The target is a heme NO-binding domain-containing protein from Paracoccaceae. Its site is a mostly helical surface where nonpolar and aromatic side chains are bordered by charged ones, and the binder is a 72-residue minibinder with two helices. Every structure and binding effect described here is computed, not measured.

Target sequence: MYGMIHQALRDMAIQHMGDAGWAALLQDAGLKQPLFIGMDYYSDETTMTLICLIAERLNMPLDTALHEFGGVWIDFAGASEYGRILQMAGDDFVTFLESLDRMHASIRSNMPKAEMPSFELIAADTEQMQLRYRSTRNGLAPFVQGILQAVAIRFKESVIISFHLEDGGALFIIKRTLPHE

Starting binder: MSREELIEEFRKFLKEMRKNEKELKKILEEIDEAKDEGDEEEEEELFDRALEKFGMYMYDFEKFMDALIKAQ

In silico complex, binder last:
């Protein structure tokens, strides 16, 4: 794994457990205060050990942790060729949501379509967007919420994101916020 | 689920993610060529193929996140 991903994991860990918590985590992982250099390569076992230890040591509700991992998922994508898709969606968050809507229809014969996550942009105006998420996996709405928030930040959009659970997914309500004086 | 089983699930995710990323890189190169030639119709079709790879990336990561949740 490239060290850019480890830098994202470190930054999230320090934010929630401090420098001392991170240092203790590295000792338990058997790492001698490694310098995670973005272009350097690290073993998959090192990466997974860090993820497992971070998940064990987060002192927060599961939904909050899933939301934070949504941000890590975006940083992971941004460090890869998948980041080109974020750029190709243009400079507009709503255009990215439209691309997510198209994603389900773009699926060919490579994989069962029914197992793939899907998004439907129900409504979009100047004040809010409504995005329906479906998946065969349960409990991932907070993770997707974190993804949407991280993507909005990358497009410089200020939003508040909430959701209502539905059978097989969630309906996200994405409200644009105005600067306060 | 043991730590060893989580490491194996993460390796499965990485294997699929890297495979699809190599295919995506080729699609992105074809998009650049279509843009240079002014072929807007090919560019749109290639973008749909790129979106499919993004969907596979999300699907693979969802599988890993589900395993991580169950290990808690």
């Amino acid at each position: 794994m490239y060290g850019m991903i480890h830098q994202a994991l470190r930054d999230m860990a320090i934010q929630h457990m401090g420098d001392a918590g991170w240092a203790a985590l590295l000792q338990d992982a058997g790492l001698k205060q490694p310098l995670f250099i973005g272009m350097d390569y690290y073993s998959d076992e090192t990466t997974m050990t860090l993820i497992c230890l971070i998940a064990e040591r987060l002192n927060m509700p599961l939904d909050t942790a899933l939301h934070e991992f949504g941000g890590v998922w975006i940083d992971f994508a941004g460090a890869s060729e998948y980041g080109r898709i974020l750029q190709m969606a243009g400079d507009d968050f709503v255009t990215f949501l439209e691309s997510l809507d198209r994603m389900h229809a773009s699926i060919r014969s490579n994989m069962p379509k029914a197992e793939m996550p899907s998004f439907e942009l129900i409504a979009a105006d100047t004040e809010q967007m409504q995005l329906r998420y479906r998946s065969t996996r349960n409990g991932l709405a907070p993770f997707v919420q974190g993804i949407l928030q991280a993507v909005a930040i990358r497009f410089k959009e200020s939003v508040i994101i909430s959701f209502h659970l539905e059978d097989g997914g969630a309906l996200f309500i994405i409200k644009r916020t105005l600067p306060h004086e | 689920m043991s730590r060893e089983e989580l490491i194996e699930e993460f390796r499965k995710f990485l294997k699929e993610m890297r495979k699809n990323e190599k295919e995506l890189k080729k699609i992105l190169e074809e998009i650049d060529e279509a843009k240079d030639e002014g072929d807007e119709e090919e560019e749109e079709e290639l973008f749909d193929r790129a979106l499919e790879k993004f969907g596979m990336y999300m699907y693979d990561f969802e599988k890993f996140m589900d395993a991580l949740i169950k290990a808690q």

Mutations are always in the binder, and each design is made from and compared with the incumbent, the best design so far.

We begin with N20H+Y57F+Y59D. N20, in the first helix, only grazes target Y82. In the second helix, Y57 hydrogen-bonds to the backbone of target W73, and Y59 to target E115. The combination is predicted to improve binding and becomes the incumbent. H20 stays peripheral, F57 lies among target W73, F76, A77 and Y82, and D59 forms a salt bridge with target R137. Phenylalanine in an aromatic patch and an acid beside arginine are both plausible sources of the gain.

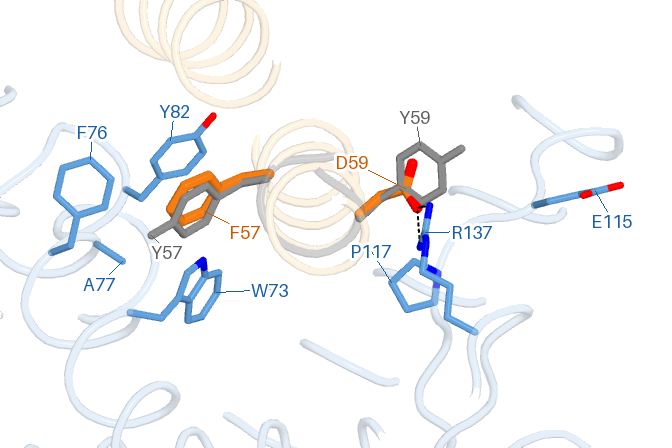
Y57F and Y59D near target W73, Y82 and R137, with old side chains gray, new ones orange and target residues blue. Each close-up shows one of several predicted models, with close polar atoms joined by dashes; the description keeps to bonds found in a majority of the models.

L51N+F57M changes the leucine against target R102 and M103, along with that new phenylalanine. The predicted outcome is essentially no change, so the incumbent stays. N51 hydrogen-bonds to the backbone of target S99, while M57 keeps target A77 and Y82 but leaves W73 and F76. The new bond may offset the lost packing.

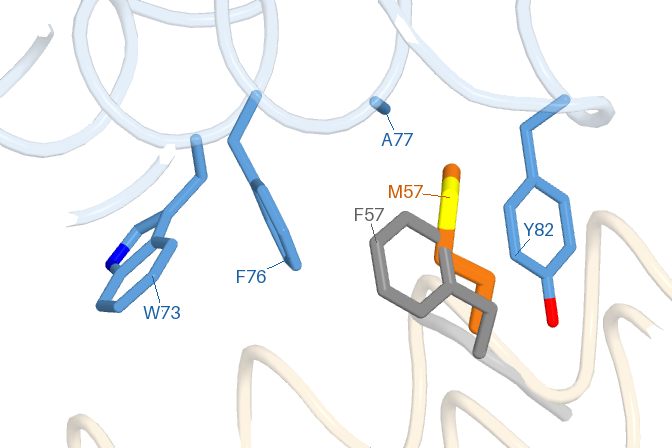
F57M with target W73, F76, A77 and Y82.

In I7L+R18T+E62M, I7 touches target E45 and M48, and R18 hydrogen-bonds to target Y2. E62 hydrogen-bonds to target Y133 and S135 and pairs with R137. We'd expect binding on par with the incumbent's, which is retained. L7 keeps its neighbors, T18 hardly reaches the target, and M62 rests against target P117, L140 and F143. Nonpolar contact can apparently stand in for the glutamate's polar network.

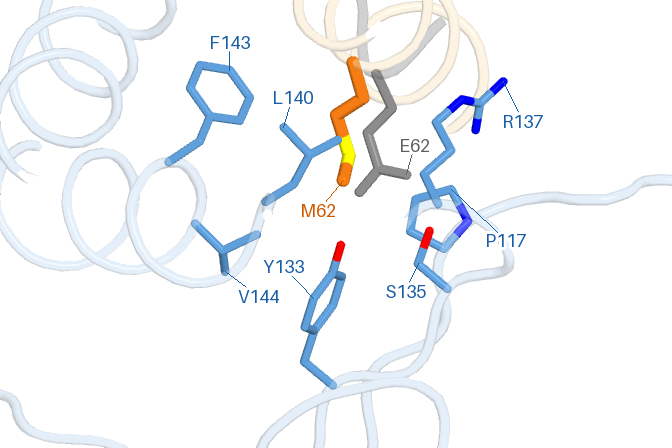
E62M with target Y133, S135, R137, L140 and F143.

E21L+E62F replaces E62 together with E21, which hydrogen-bonds to target E81 and Y82 through backbone groups. In the model, the pair impairs binding and is dropped. L21 keeps those neighbors without the bonds, and F62 extends to target F143, V144 and I147. Either the missing hydrogen bonds or the fit of a rigid ring could be responsible.

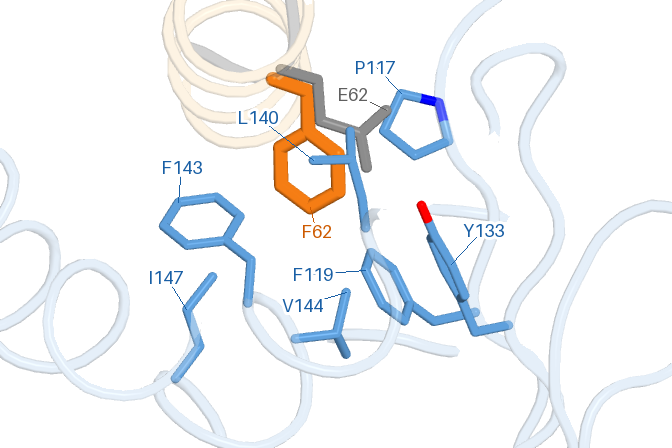
E62F with target Y133, L140, F143, V144 and I147.

F10L+L24R+L68V alters three hydrophobic residues: F10 against target D44, T47 and M48, L24 against target E81, Y82 and I85, and L68 against target I51. Predicted affinity falls sharply, and the incumbent stands. L10 loses target D44, R24 gains a salt bridge to target E81 but loses I85, and V68 makes no stable contact. One ion pair probably cannot repay so much lost packing.

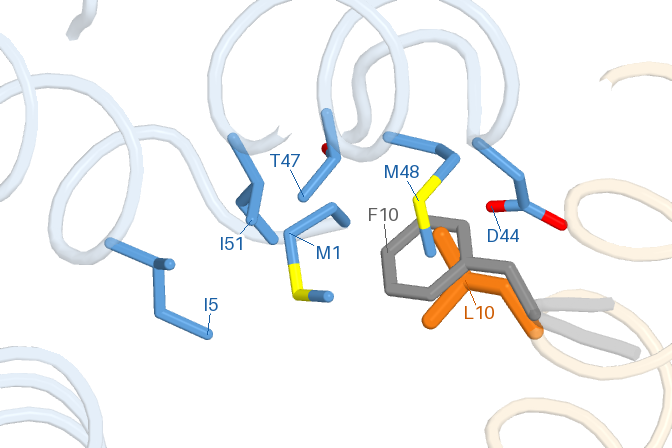
F10L with target D44, T47, M48 and I51.

L51E+F54L+F61M works along the second helix, where L51 meets target R102 and M103, F54 sits among target W73, Y82, I85, F96 and M103, and F61 touches target W73. Computed affinity declines, so these mutations are set aside. E51 pairs with target R102, but binder E44 loses its own bridge to it. M61 gains neighbors, while L54 keeps only target I85 and M103, suggesting an underfilled pocket.

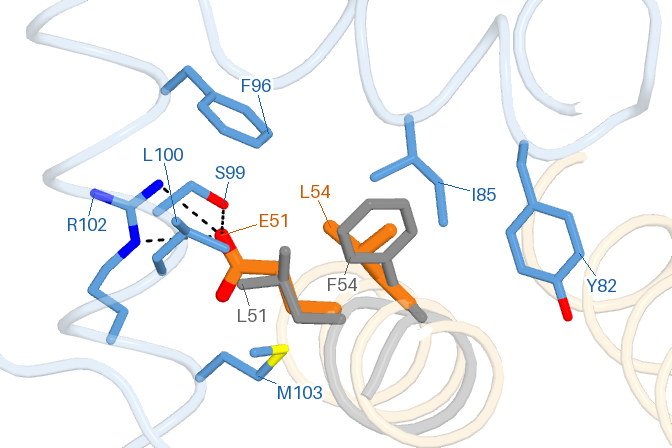
F54L and L51E with target Y82, I85, F96, R102 and M103.

L51S+E62Q revisits the leucine beside target R102 and the glutamate bonded to target Y133, S135 and R137. Predicted binding is far weaker, and the design is discarded. S51 touches only target M103, and binder E44 and F47 lose hold of target R102. Q62 makes none of the glutamate's polar bonds and, unlike methionine, brings little nonpolar surface in exchange. Both changes may contribute.

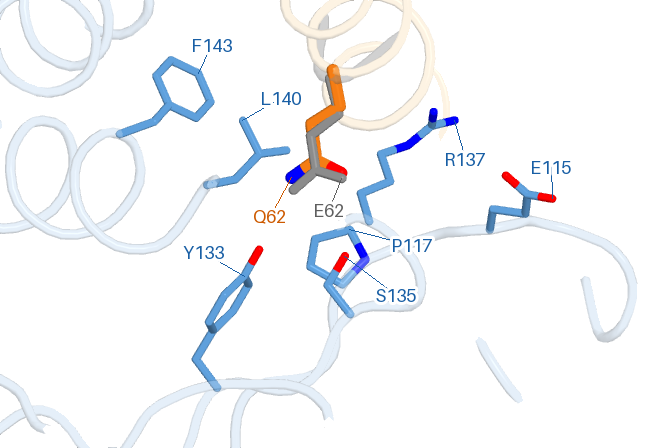
E62Q with target Y133, S135, R137 and L140.

L14M+E21R+F54Y changes L14 beside target Y2, E21 at target E81 and Y82, and F54 in its hydrophobic pocket. The predicted outcome is a large loss, leaving the incumbent in place. M14 adds target D44, and R21 trades its hydrogen bonds for a salt bridge to target E81. Y54 retains only target Y82, perhaps because a hydroxyl is costly to bury there.

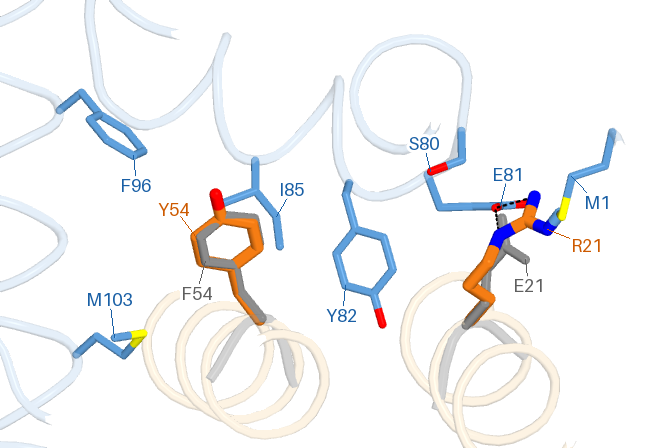
F54Y and E21R with target E81, Y82, I85, F96 and M103.

In L24S+L28M+I69T, L24 covers target E81, Y82 and I85, L28 meets target E81 and R84, and I69 touches target L66. We'd expect weaker binding than the incumbent's, so nothing carries forward. M28 and T69 each find a new neighbor, but S24 keeps only target Y82. As with R24, losing target I85 is a plausible cost.

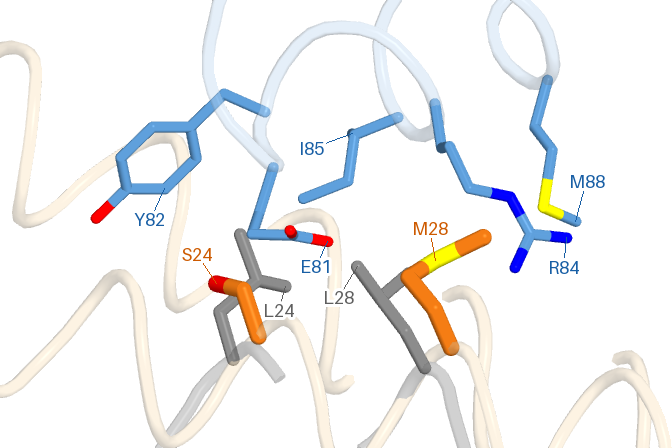
L28M and L24S with target E81, Y82, R84, I85 and M88.

E44D+E62P changes two glutamates that pair with target arginines, R102 and R137 respectively. The model has binding impaired, and the incumbent remains. Binder D44 preserves its salt bridge, whereas P62 touches only target L140 and F143. Proline is the likelier culprit, since it removes the polar network and tends to distort a helix.

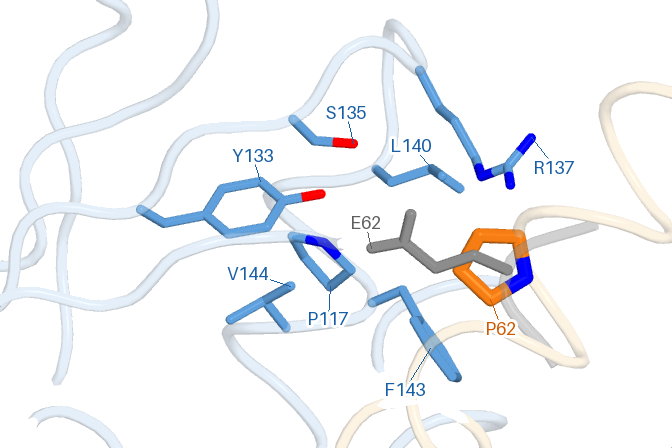
E62P with target Y133, S135, R137, L140 and F143.

L28F+M58L+M65L involves L28 at target E81 and R84, M58 at target W73 and F119, and M65 at target F69 and F143. Affinity is predicted to stay put, and the design is not adopted. F28 reaches target I85 and M88, L58 adds target P117 and F143, and L65 adds target L140. These positions seem to accept other sizable hydrophobic residues, though extra contacts need not bring a gain.

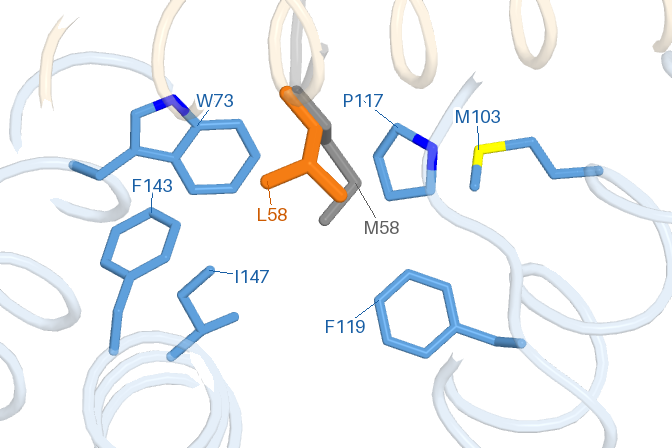
M58L with target W73, P117, F119 and F143.

L14V+R18T+E21Y changes L14 and R18, both against target Y2, and E21 at target E81 and Y82. Computed affinity improves, making this the incumbent. V14 keeps target Y2, and T18 only brushes target M1. Y21 lies across target M1, S80, E81 and Y82 and still hydrogen-bonds to the E81 backbone. Adding a ring while keeping that bond and removing an acid beside an acid is a likely explanation, though the mutation is never tested alone.

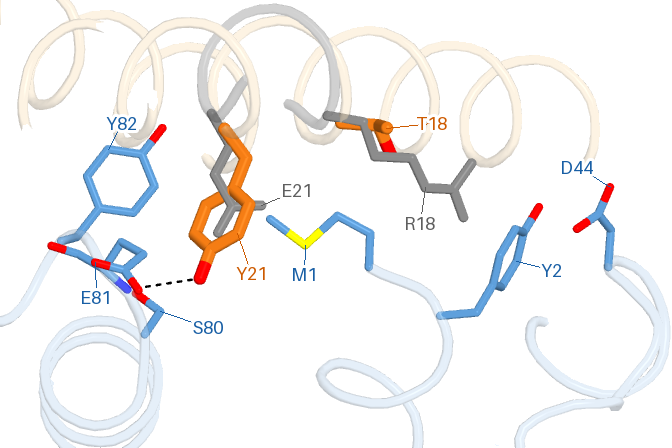
E21Y and R18T with target M1, Y2, S80, E81 and Y82.

In R3D+L28G+E44D, R3 hydrogen-bonds to target T49, L28 lies against target E81 and R84, and E44 pairs with target R102. The predicted result is a large loss, so the incumbent stays. D3 has no lasting contact, G28 offers only a backbone hydrogen bond to target R84, and binder D44 keeps its bridge. Glycine removes packing and may loosen the helix, while D3 may add to the cost.

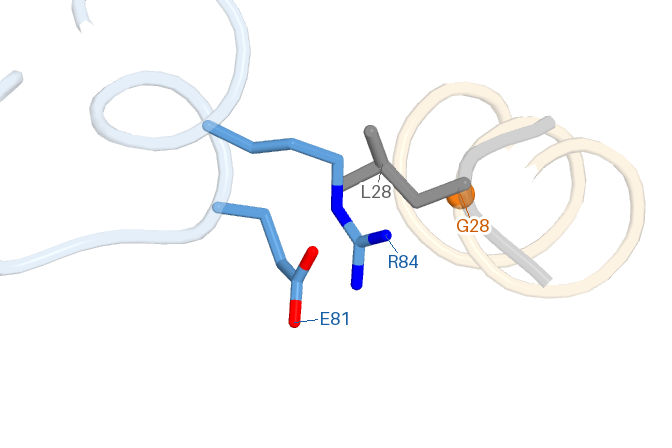
L28G with target E81 and R84.

L28Q+F64A+Q72R changes that same leucine, F64 against target M48 and I51, and the terminal Q72, which scarcely meets target C52. We'd expect far weaker binding, and the design is dropped. The model cannot place this binder reliably, so there are no new contacts to interpret. Losing hydrophobic side chains from both helices is a plausible cause.

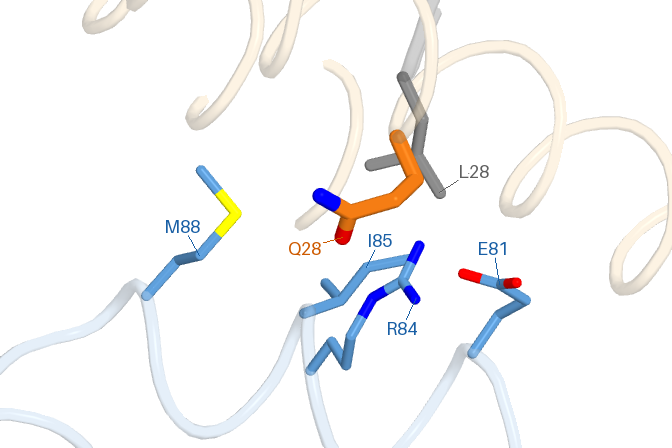
L28Q with target E81, R84, I85 and M88.

V14A+Y21D+L51A shortens the residues at target Y2, at target M1 and S80 to Y82, and at target R102 and M103. In the model, this severely impairs binding, and none of it is kept. A14 still touches target Y2, but D21 keeps only target M1 and A51 only target M103. Lost surface and an acid near target E81 could both matter.

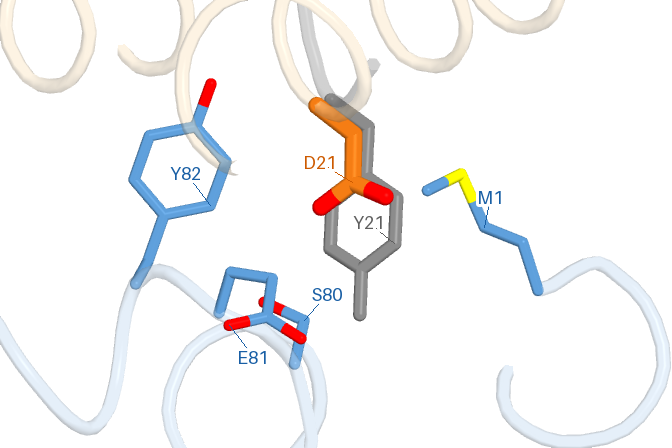
Y21D with target M1, S80, E81 and Y82.

F10M+T18Y+L28D replaces F10, now among target Y2, D44, T47, M48 and I51, the peripheral T18, and L28 beside target E81 and R84. Predicted affinity drops steeply, and the incumbent holds. No dependable binding arrangement emerges, so contacts cannot explain the result, although earlier designs lacking the ring at 10 or a hydrophobic residue at 28 also fared poorly.

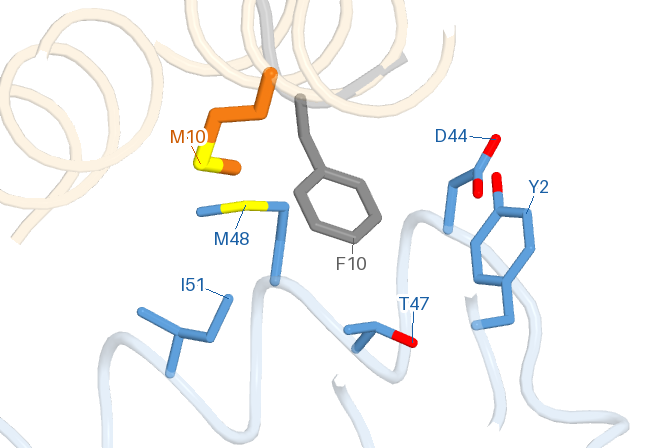
F10M, with the variant overlaid on the earlier design's pose, beside target Y2, D44, T47, M48 and I51.

F61T+M65L changes F61, now against target F69, W73 and F76, and M65 against target F69 and F143. Computed affinity improves, and this design becomes the incumbent. T61 hydrogen-bonds to target W73 and touches F143, while L65 keeps the methionine's neighbors. Binder F13 and M17 also reach target W73, so the smaller residue may let both helices settle around it. M65L appeared earlier without a net gain, which points toward T61 without isolating it.

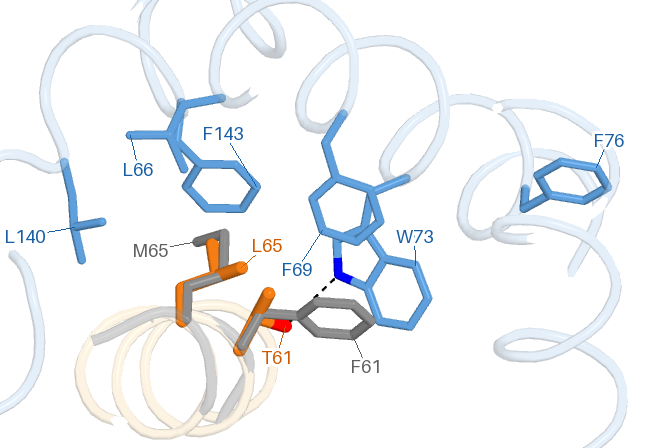
M65L and F61T with target F69, W73, F76 and F143.

That design is the overall best, carrying L14V+R18T+N20H+E21Y+Y57F+Y59D+F61T+M65L. Its modelled interface is confident, and it is predicted to bind far better than the start.

Best binder: MSREELIEEFRKFVKEMTKHYKELKKILEEIDEAKDEGDEEEEEELFDRALEKFGMFMDDTEKFLDALIKAQ

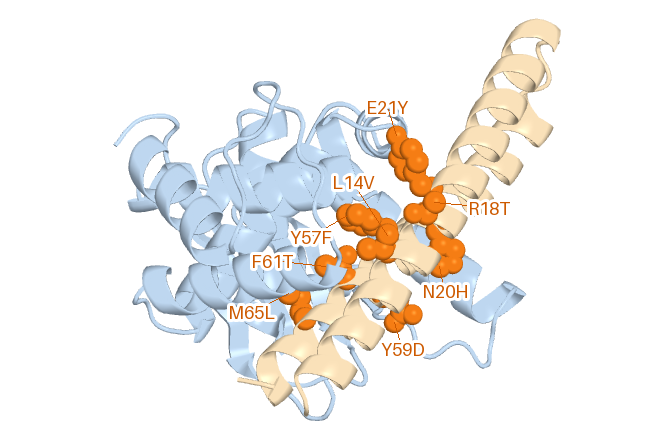
The whole final complex, with the target pale blue, the binder pale orange and side chains that differ from the start as orange spheres.

Since mutations always come in groups, each preference is an inference. The predictions favor sizable hydrophobic residues along both binder helices: phenylalanine at 10 and 64 near target M48 and I51, leucine at 24 against target I85, leucine or phenylalanine at 28 beside target R84, and phenylalanine at 54 near target M103. Positions 58 and 65 accept methionine or leucine, while 51 suits leucine and tolerates asparagine. Around target W73, the favored pairing is phenylalanine at 57 with a small hydrogen-bonding threonine at 61.

For polar contacts, the predictions favor tyrosine at binder position 21, bonded to the backbone of target E81, and acids at 59 and 62 facing target R137, though methionine is tolerated at 62. They disfavor shrinking the hydrophobic anchors, glycine or polar residues at 28, tyrosine at 54, proline at 62, and salt bridges gained at the expense of packing.